Nanobody replacements against a BrnT family toxin

Target, a bacterial BrnT family toxin: MRFEWDPGKATANLKKHGVSFEEAKTVFYDEFAVQFFDDAHSGQEDRFIMLGMSSEANLLVVCHCEREGEDVVRIISARKATKSETRHYSGG

Starting nanobody: QLQLVESGGGLVQAGGSMRLSCAASRNVSNMQMGWHRQAPGKQRELVAKILRSGTELADSVKGRFTISRDNTKNTVYLQMNSLKVEDTAVYYCAAPAGFSDDAYWGQGTQVTVSS

Modelled complex:
């Protein structure tokens, strides 16, 4: 599994949300992460939301799309989950 | 939009086996997917759920049903063994629609178990 992102968006996301895309990619290795289809933001390109635990022990909401089948994950945005969103993560 | 299409239902004798398929129009490999059923005059009930790392089965089907996924085909399966007349229902495939209680549903496939 390979990751890519726009460096400018990564910088803006860190400033706005306090979450680096380096941390965000670690969510994809959480066995208990839950993925949703992001119908509201899907158009020509399918977008997904991954709710999962990062290597920093933060529960994150990571917006992404898939490239080259499922071989490449493009990270679009990342933030900490809200209290209500935490209910969708069952963890272990 | 995510579309789900169930297939594989039909008529089967009690004690028999049947496999249902749920084909998805998008990648569902990391999604929480479920099979539900609705018998005549009853409310729809969860039968089986598949998560990224595991499965959960309703008590009424434990030991008889298995849920699995083929990520190369974007398809979720429900293997039903030792079928009982009580398993007669329309079986629906479901996927979560974001952080709401909403779900994407298929059209359903009828399973009829005769004695």
């Amino acid at each position: 599994m390979r990751f890519e992102w726009d460096p400018g968006k990564a910088t803006a996301n860190l400033k706005k949300h306090g979450v680096s895309f380096e941390e965000a990619k670690t969510v994809f290795y959480d066995e208990f992460a839950v993925q949703f289809f992001d119908d509201a933001h899907s158009g020509q390109e399918d977008r997904f939301i991954m709710l999962g635990m990062s290597s920093e022990a933060n529960l994150l909401v990571v917006c992404h799309c898939e490239r080259e089948g499922e071989d490449v994950v493009r990270i679009i945005s990342a933030r900490k989950a809200t209290k209500s969103e935490t209910r969708h993560y069952s963890g272990g | 939009q995510l579309q789900l299409v169930e297939s594989g239902g039909g008529l089967v004798q009690a004690g028999g086996s049947m496999r249902l398929s749920c084909a998805a129009s998008r990648n569902v490999s990391n999604m929480q997917m479920g099979w539900h059923r609705q018998a005549p005059g009853k409310q729809r009930e969860l039968v089986a759920k598949i998560l990224r790392s595991g499965t959960e089965l309703a008590d009424s089907v434990k030991g008889r049903f298995t849920i699995s996924r083929d990520n190369t085909k974007n398809t979720v399966y429900l293997q039903m063994n030792s079928l009982k007349v009580e398993d007669t229902a329309v079986y629906y495939c479901a996927a979560p629609a974001g952080f709401s209680d909403d779900a994407y549903w298929g059209q359903g496939t009828q399973v009829t178990v005769s004695s």

The site centres on the target strand from Val34 to Phe37, with nearby Phe48, Ile49, Met50 and Val61, acidic loops, and helical Glu85 and His88. Numbering is sequential along each chain and follows no antibody scheme. Every structure and outcome here is computed, with no measurement behind it.

The starting design is the baseline for Q32H and F99I. Binder Gln32 in CDR1 grazes target Val34 and Gln35; Phe99 in CDR3 sits among target Phe36, Ile49, Leu51, Val61, Glu85 and His88. In this mutant, predicted binding is about as strong as in the baseline. His32 rests on target Val34, while Ile99 keeps most of the packing but loses a backbone hydrogen bond to target His88. Gains and losses may offset each other. Neither replacement is kept.

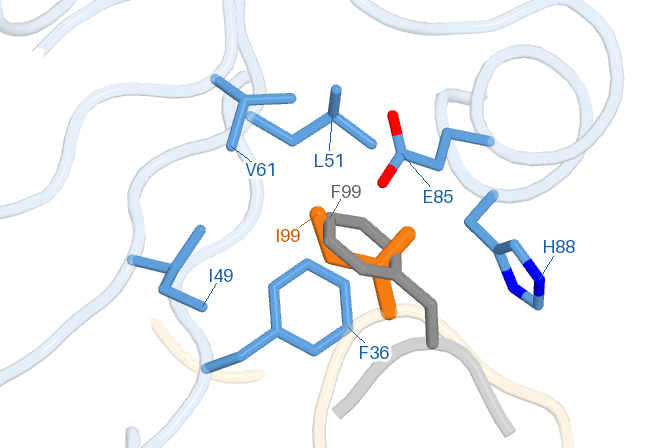
F99I near target Phe36, Ile49 and His88, with the old side chain gray, the new one orange and target residues blue. The close-ups each come from a single predicted structure, whose polar contacts are dashed; the text goes by what most predictions agree on, which may be fewer bonds.

N30R and R52H replace binder Asn30, which pairs backbones with target Gln35, and CDR2 Arg52, which hydrogen-bonds to the backbone of target Phe28 and Asp30. This mutant should bind less avidly than the baseline. Arg30 still lies against target Gln35 and Met50, but those hydrogen bonds are all gone, a plausible cause. The pair is dropped.

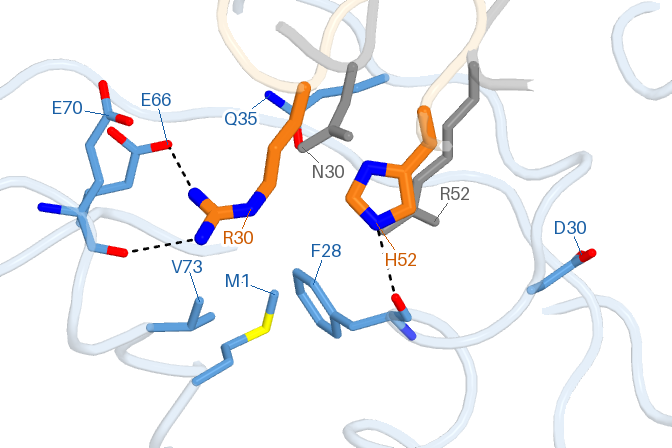
N30R and R52H near target Phe28, Asp30 and Gln35.

R52H now comes with G54L and A97V. Binder Arg52 holds the same target backbone, while Gly54 and Ala97 have no lasting contact. Following these replacements, the binder is predicted to bind more tightly. The pose shifts, and His52 lies against target Phe32 and hydrogen-bonds to the backbone of Phe32 and Ala33. Binder Arg26 moves onto target Phe48 and Glu66, Val97 grazes the target, and Leu54 makes no steady contact. The new seating may explain the gain, though no replacement is isolated. All three enter the baseline.

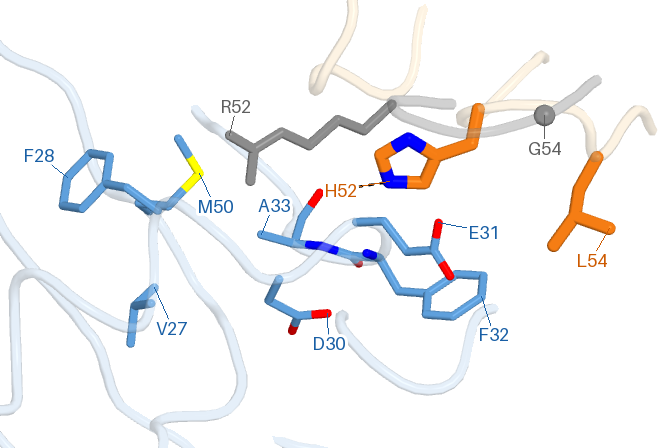
R52H and G54L with target Asp30, Phe32 and Ala33.

N30D alters binder Asn30, now hydrogen-bonded to the backbone of target Ala33 and Gln35. Predicted binding is essentially unaffected. The aspartate keeps the Gln35 pairing and loses Ala33, while binder His52 gains a bond to the backbone of target Glu31, perhaps compensating. Asn30 stays.

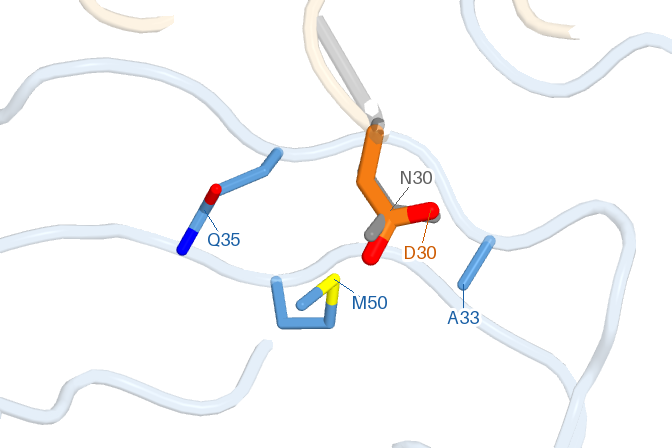
N30D near target Ala33, Gln35 and Met50.

N30K replaces the same asparagine, with its bonds to target Ala33 and Gln35. In this mutant, modelled binding is stronger than in the baseline. Lys30 keeps the Gln35 pairing and reaches target Met50. Binder Val97 settles against target Asp39, and binder Tyr104 meets target Phe37 and hydrogen-bonds to Asp39. Since aspartate is tolerated, these added contacts seem a likelier cause than charge alone. N30K is carried forward.

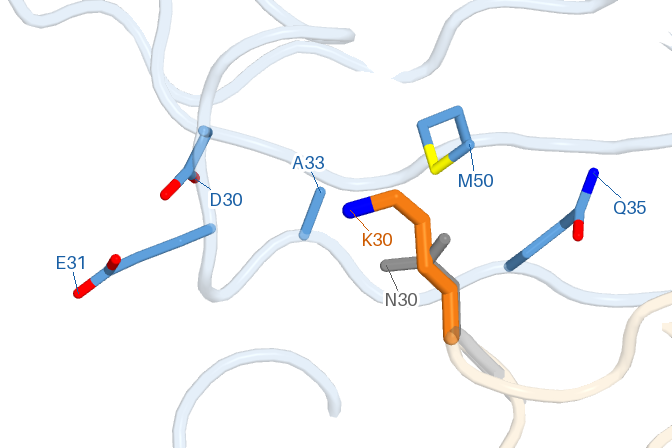
N30K near target Asp30, Gln35 and Met50.

H52M and P96L change binder His52, bonded to the backbone of target Phe32 and Ala33, and CDR3 Pro96, which rests on target Phe36 and pairs backbones with Phe37. This mutant should bind far less avidly than the baseline. Met52 keeps only the Phe32 packing, and Leu96 only the backbone pairing. Methionine's inability to replace the ring's hydrogen bonds probably contributes, as may the loss of proline's rigidity. Neither is kept.

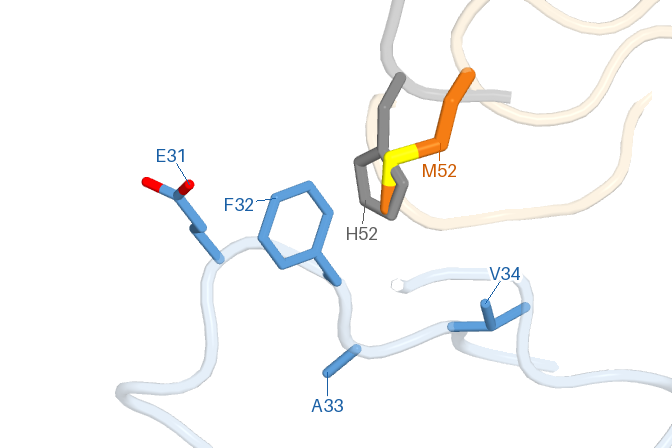
H52M near target Phe32 and Ala33.

N27E, H52K and Y104V come together. The backbone of binder Asn27 bonds to target Glu70, His52 holds target Phe32 and Ala33, and Tyr104 meets target Phe37 and Asp39. Following these replacements, the binder is expected to bind much less tightly. Glu27 puts like charge beside target Glu70, Lys52 loses the bond to target Phe32, and Val104 loses the bond to target Asp39. Any of these could matter. The baseline stands.

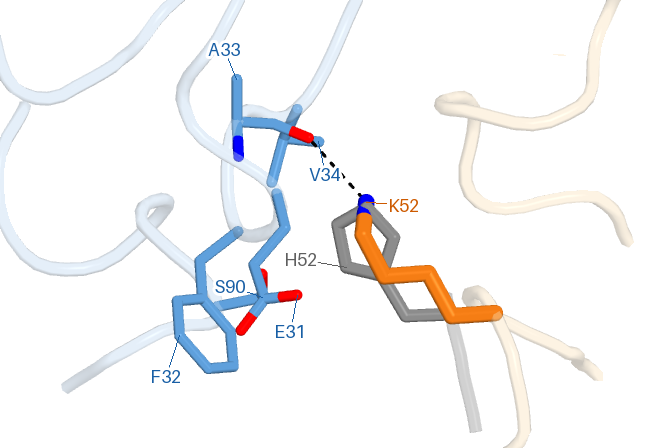
H52K near target Glu31, Phe32 and Ala33.

M31H replaces binder Met31 in CDR1, which lies against target Gln35 and Phe48. Predicted binding suffers. His31 hydrogen-bonds to target Gln35 and touches Phe36 and Phe37, but leaves Phe48, and binder Pro96 loses its hold on the strand. The new polar contacts apparently do not repay that disruption. Met31 stays.

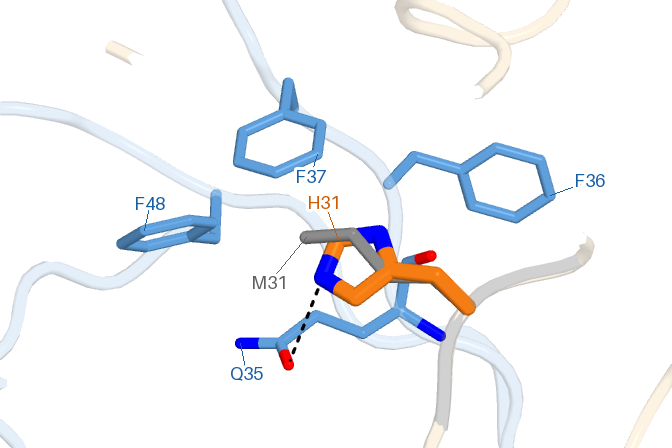
M31H near target Gln35, Phe36, Phe37 and Phe48.

K30R and H52R alter binder Lys30, on target Gln35 and Met50, and His52, on target Phe32 and Ala33. In this mutant, computed binding is far weaker than in the baseline. The pose shifts: Arg30 forms a salt bridge with target Glu66, while binder Arg26 leaves target Glu66 and Phe48 for Asp46. Arg52 loses target Phe32, which may outweigh the new salt bridges. Both are dropped.

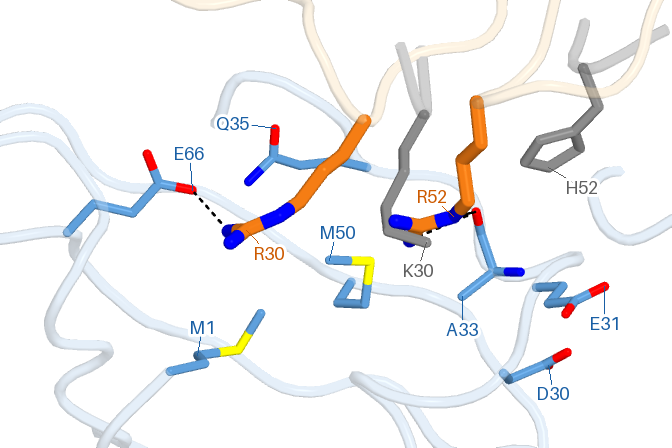
K30R and H52R near target Glu31, Ala33, Met50 and Glu66.

H52R alone changes the binder histidine bonded to target Phe32 and Ala33. This mutant should bind far less avidly than the baseline. Arg52 touches target Phe32 and bonds to the backbone of Glu31 and Ala33, but no longer to that of Phe32. The compact histidine ring likely fits this stretch better than a long cation does, despite the nearby acids. His52 stays.

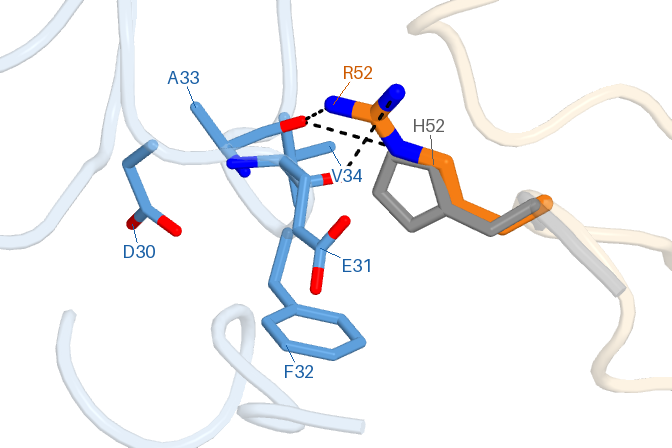
H52R near target Glu31, Phe32 and Ala33.

G98T adds a side chain to binder Gly98 in CDR3, which pairs backbones with target Phe37. Following G98T, the binder is predicted to bind about as tightly as the baseline. Thr98 touches target Phe36 and bonds to the Phe37 backbone. The pose shifts, with binder Arg26 trading target Glu66 and Phe48 for Asp46, in what seems an even exchange overall. Gly98 is retained.

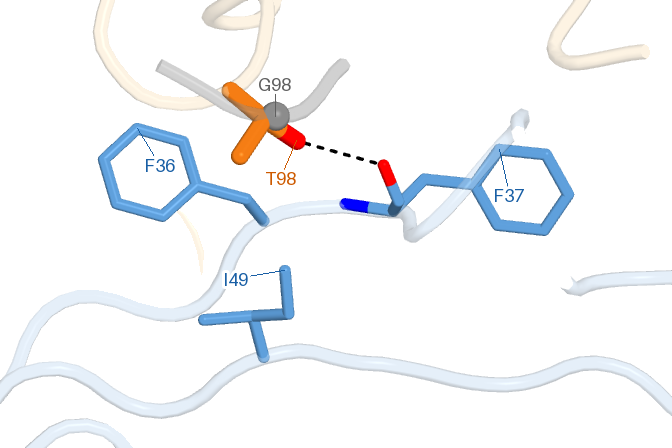
G98T near target Phe36, Phe37 and Ile49.

R26H, H52I and V97F span the three CDRs. Binder Arg26 engages target Gln35, Phe48 and Glu66, His52 holds target Phe32 and Ala33, and Val97 touches target Asp39. Predicted binding suffers greatly. The mutant cannot be placed reliably on the target, so no new contacts can explain the result. It is set aside.

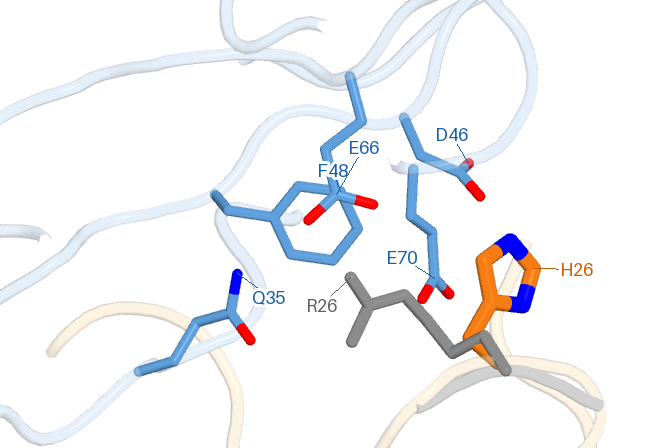
R26H, laid onto the earlier design's pose, near target Gln35, Phe48 and Glu66.

P96Y replaces binder Pro96, which holds target Phe36 and the Phe37 backbone. In this mutant, predicted binding is weaker than in the baseline. Tyr96 only brushes those residues and loses the backbone pairing, suggesting that its bulk keeps the loop from seating on the strand. Pro96 stays.

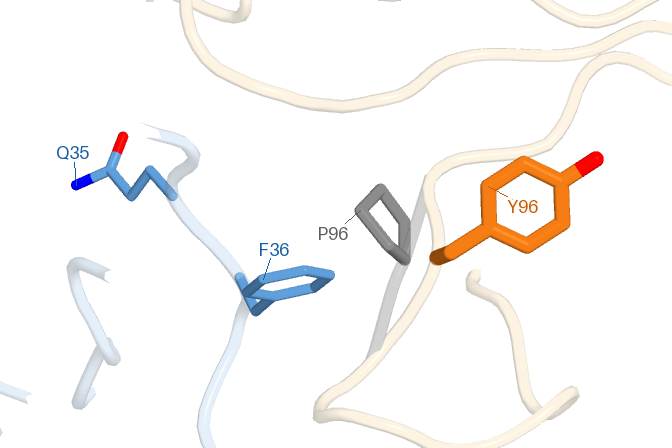
P96Y near target Gln35 and Phe36.

H52W and F99L change binder His52, on target Phe32 and Ala33, and Phe99, among target Phe36, Ile49, Val61, Glu85 and His88. This mutant should bind less avidly than the baseline. Trp52 spreads over target Phe32, Val34 and Ser90 without histidine's hydrogen bonds. Leu99 gains target Leu51 but stops packing against His88. The added surface probably fails to cover these losses. Neither is kept.

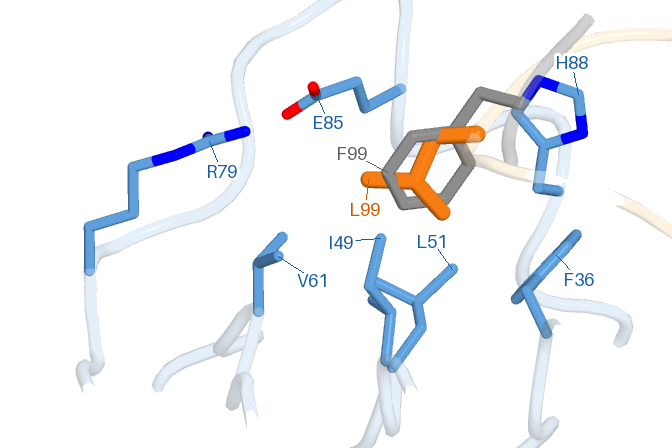
F99L near target Phe36, Leu51, Val61 and His88.

R26P, N27D and H52Y replace binder Arg26, on target Gln35, Phe48 and Glu66; Asn27, on target Glu70; and His52, on target Phe32 and Ala33. Following these replacements, the binder is expected to bind less tightly. Pro26 keeps only target Phe48, Asp27 keeps its backbone bond, and Tyr52 bonds to the backbone of target Glu31 and Ala33. Losing the Glu66 salt bridge and the Phe32 hydrogen bond may be responsible. The baseline stands.

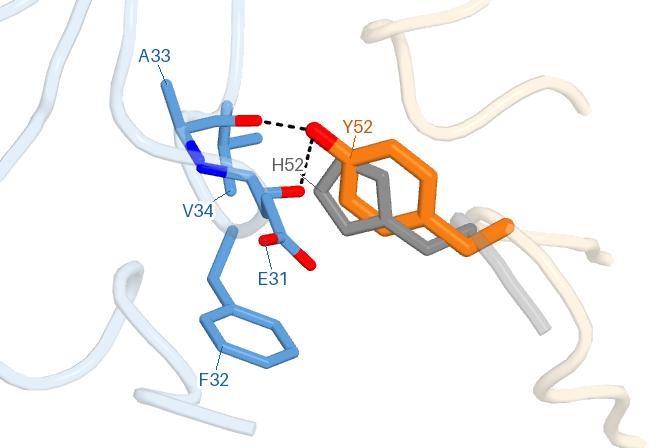
H52Y near target Glu31, Phe32 and Ala33.

Q32R and D101G alter binder Gln32 in CDR1 and Asp101 in CDR3, neither now in steady contact with the target. Predicted binding improves. Arg32 hydrogen-bonds to the backbone of target His88, binder Val97 gains target Phe37, and Gly101 has no lasting contact. Arginine's reach may help, as may removing an acid from a binder facing an acidic site, but the two are not separated. Both enter the baseline.

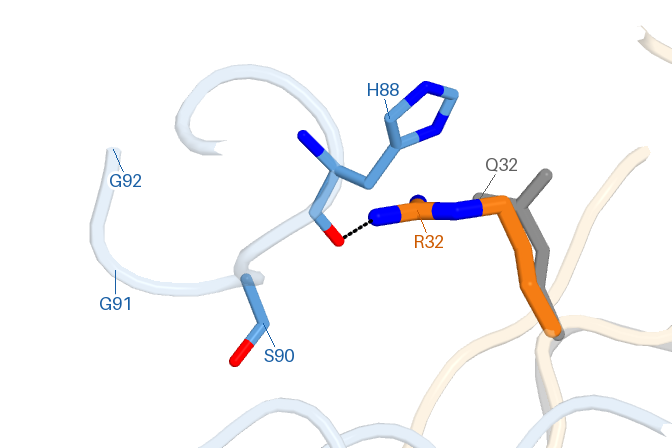
Q32R near target His88 and Ser90.

R26W, K30D and L51G change binder Arg26, on target Phe37, Phe48 and Glu66; Lys30, on target Gln35 and Met50; and CDR2 Leu51, on target Val34 and Ser90. In this mutant, modelled binding is far weaker than in the baseline. Trp26 keeps only target Phe48, the aspartate retains the lysine's contacts, and Gly51 loses touch. The missing salt bridge and leucine packing are plausible causes. None is kept.

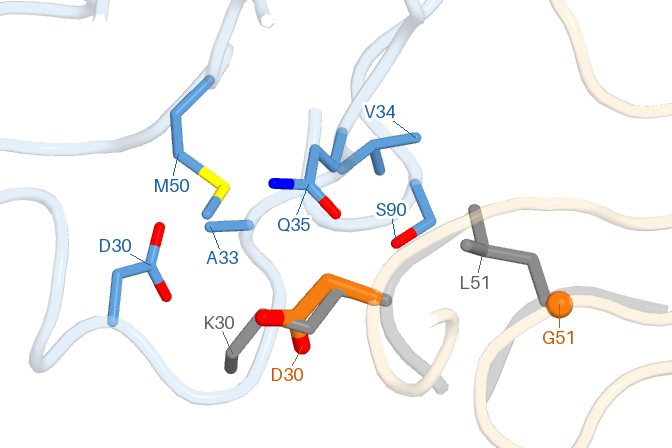
K30D and L51G near target Val34, Gln35, Met50 and Ser90.

R26S and P96I replace binder Arg26, on target Phe37, Phe48 and Glu66, and Pro96, on target Phe36 and Phe37. This mutant should bind far less avidly than the baseline. Ile96 preserves proline's contacts, but Ser26 scarcely reaches the target, and binder Arg32 loses its bond to target His88. This hints at a cost of shortening residue 26, without clearing Ile96. Both are dropped.

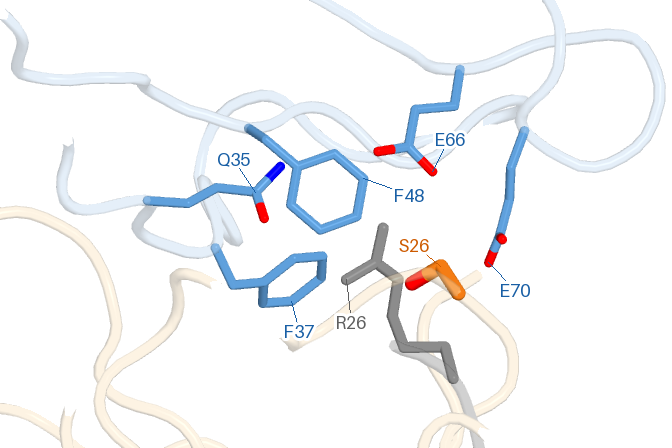
R26S near target Phe37, Phe48 and Glu66.

The best design carries N30K, Q32R, R52H, G54L, A97V and D101G. Its interface is modelled with confidence, and its predicted binding is far better than that of the start.

Final sequence: QLQLVESGGGLVQAGGSMRLSCAASRNVSKMRMGWHRQAPGKQRELVAKILHSLTELADSVKGRFTISRDNTKNTVYLQMNSLKVEDTAVYYCAAPVGFSGDAYWGQGTQVTVSS

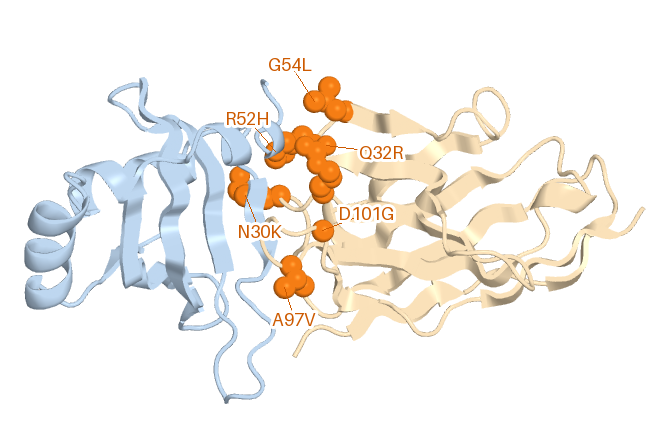
The final complex, with the target pale blue, the binder pale orange and side chains that differ from the start as orange spheres.

The predictions favor a binder that pairs its backbone with the target strand, through position 30 at target Gln35 and through Pro96 and Gly98 at target Phe37. Among binder side chains, they favor lysine at 30 against target Met50, flexible, nonpolar methionine at 31, and especially histidine at 52, bonded to the backbone of target Phe32 and Ala33.

Less directly, the combined replacements support binder Arg26, which both covers target Phe48 and pairs with Glu66, and Arg32, reaching target His88. They also support hydrophobic residues at binder position 51, against target Val34, and at 99, against target Phe36, Ile49 and Val61, where isoleucine appears tolerable in place of phenylalanine.

The predictions argue against exchanging binder His52 or Arg26, putting histidine at 31 or a bulky ring at 96, and possibly placing an acid beside target Glu70. In these models, a new hydrogen bond or salt bridge tends not to help when it costs a hold on the target's backbone.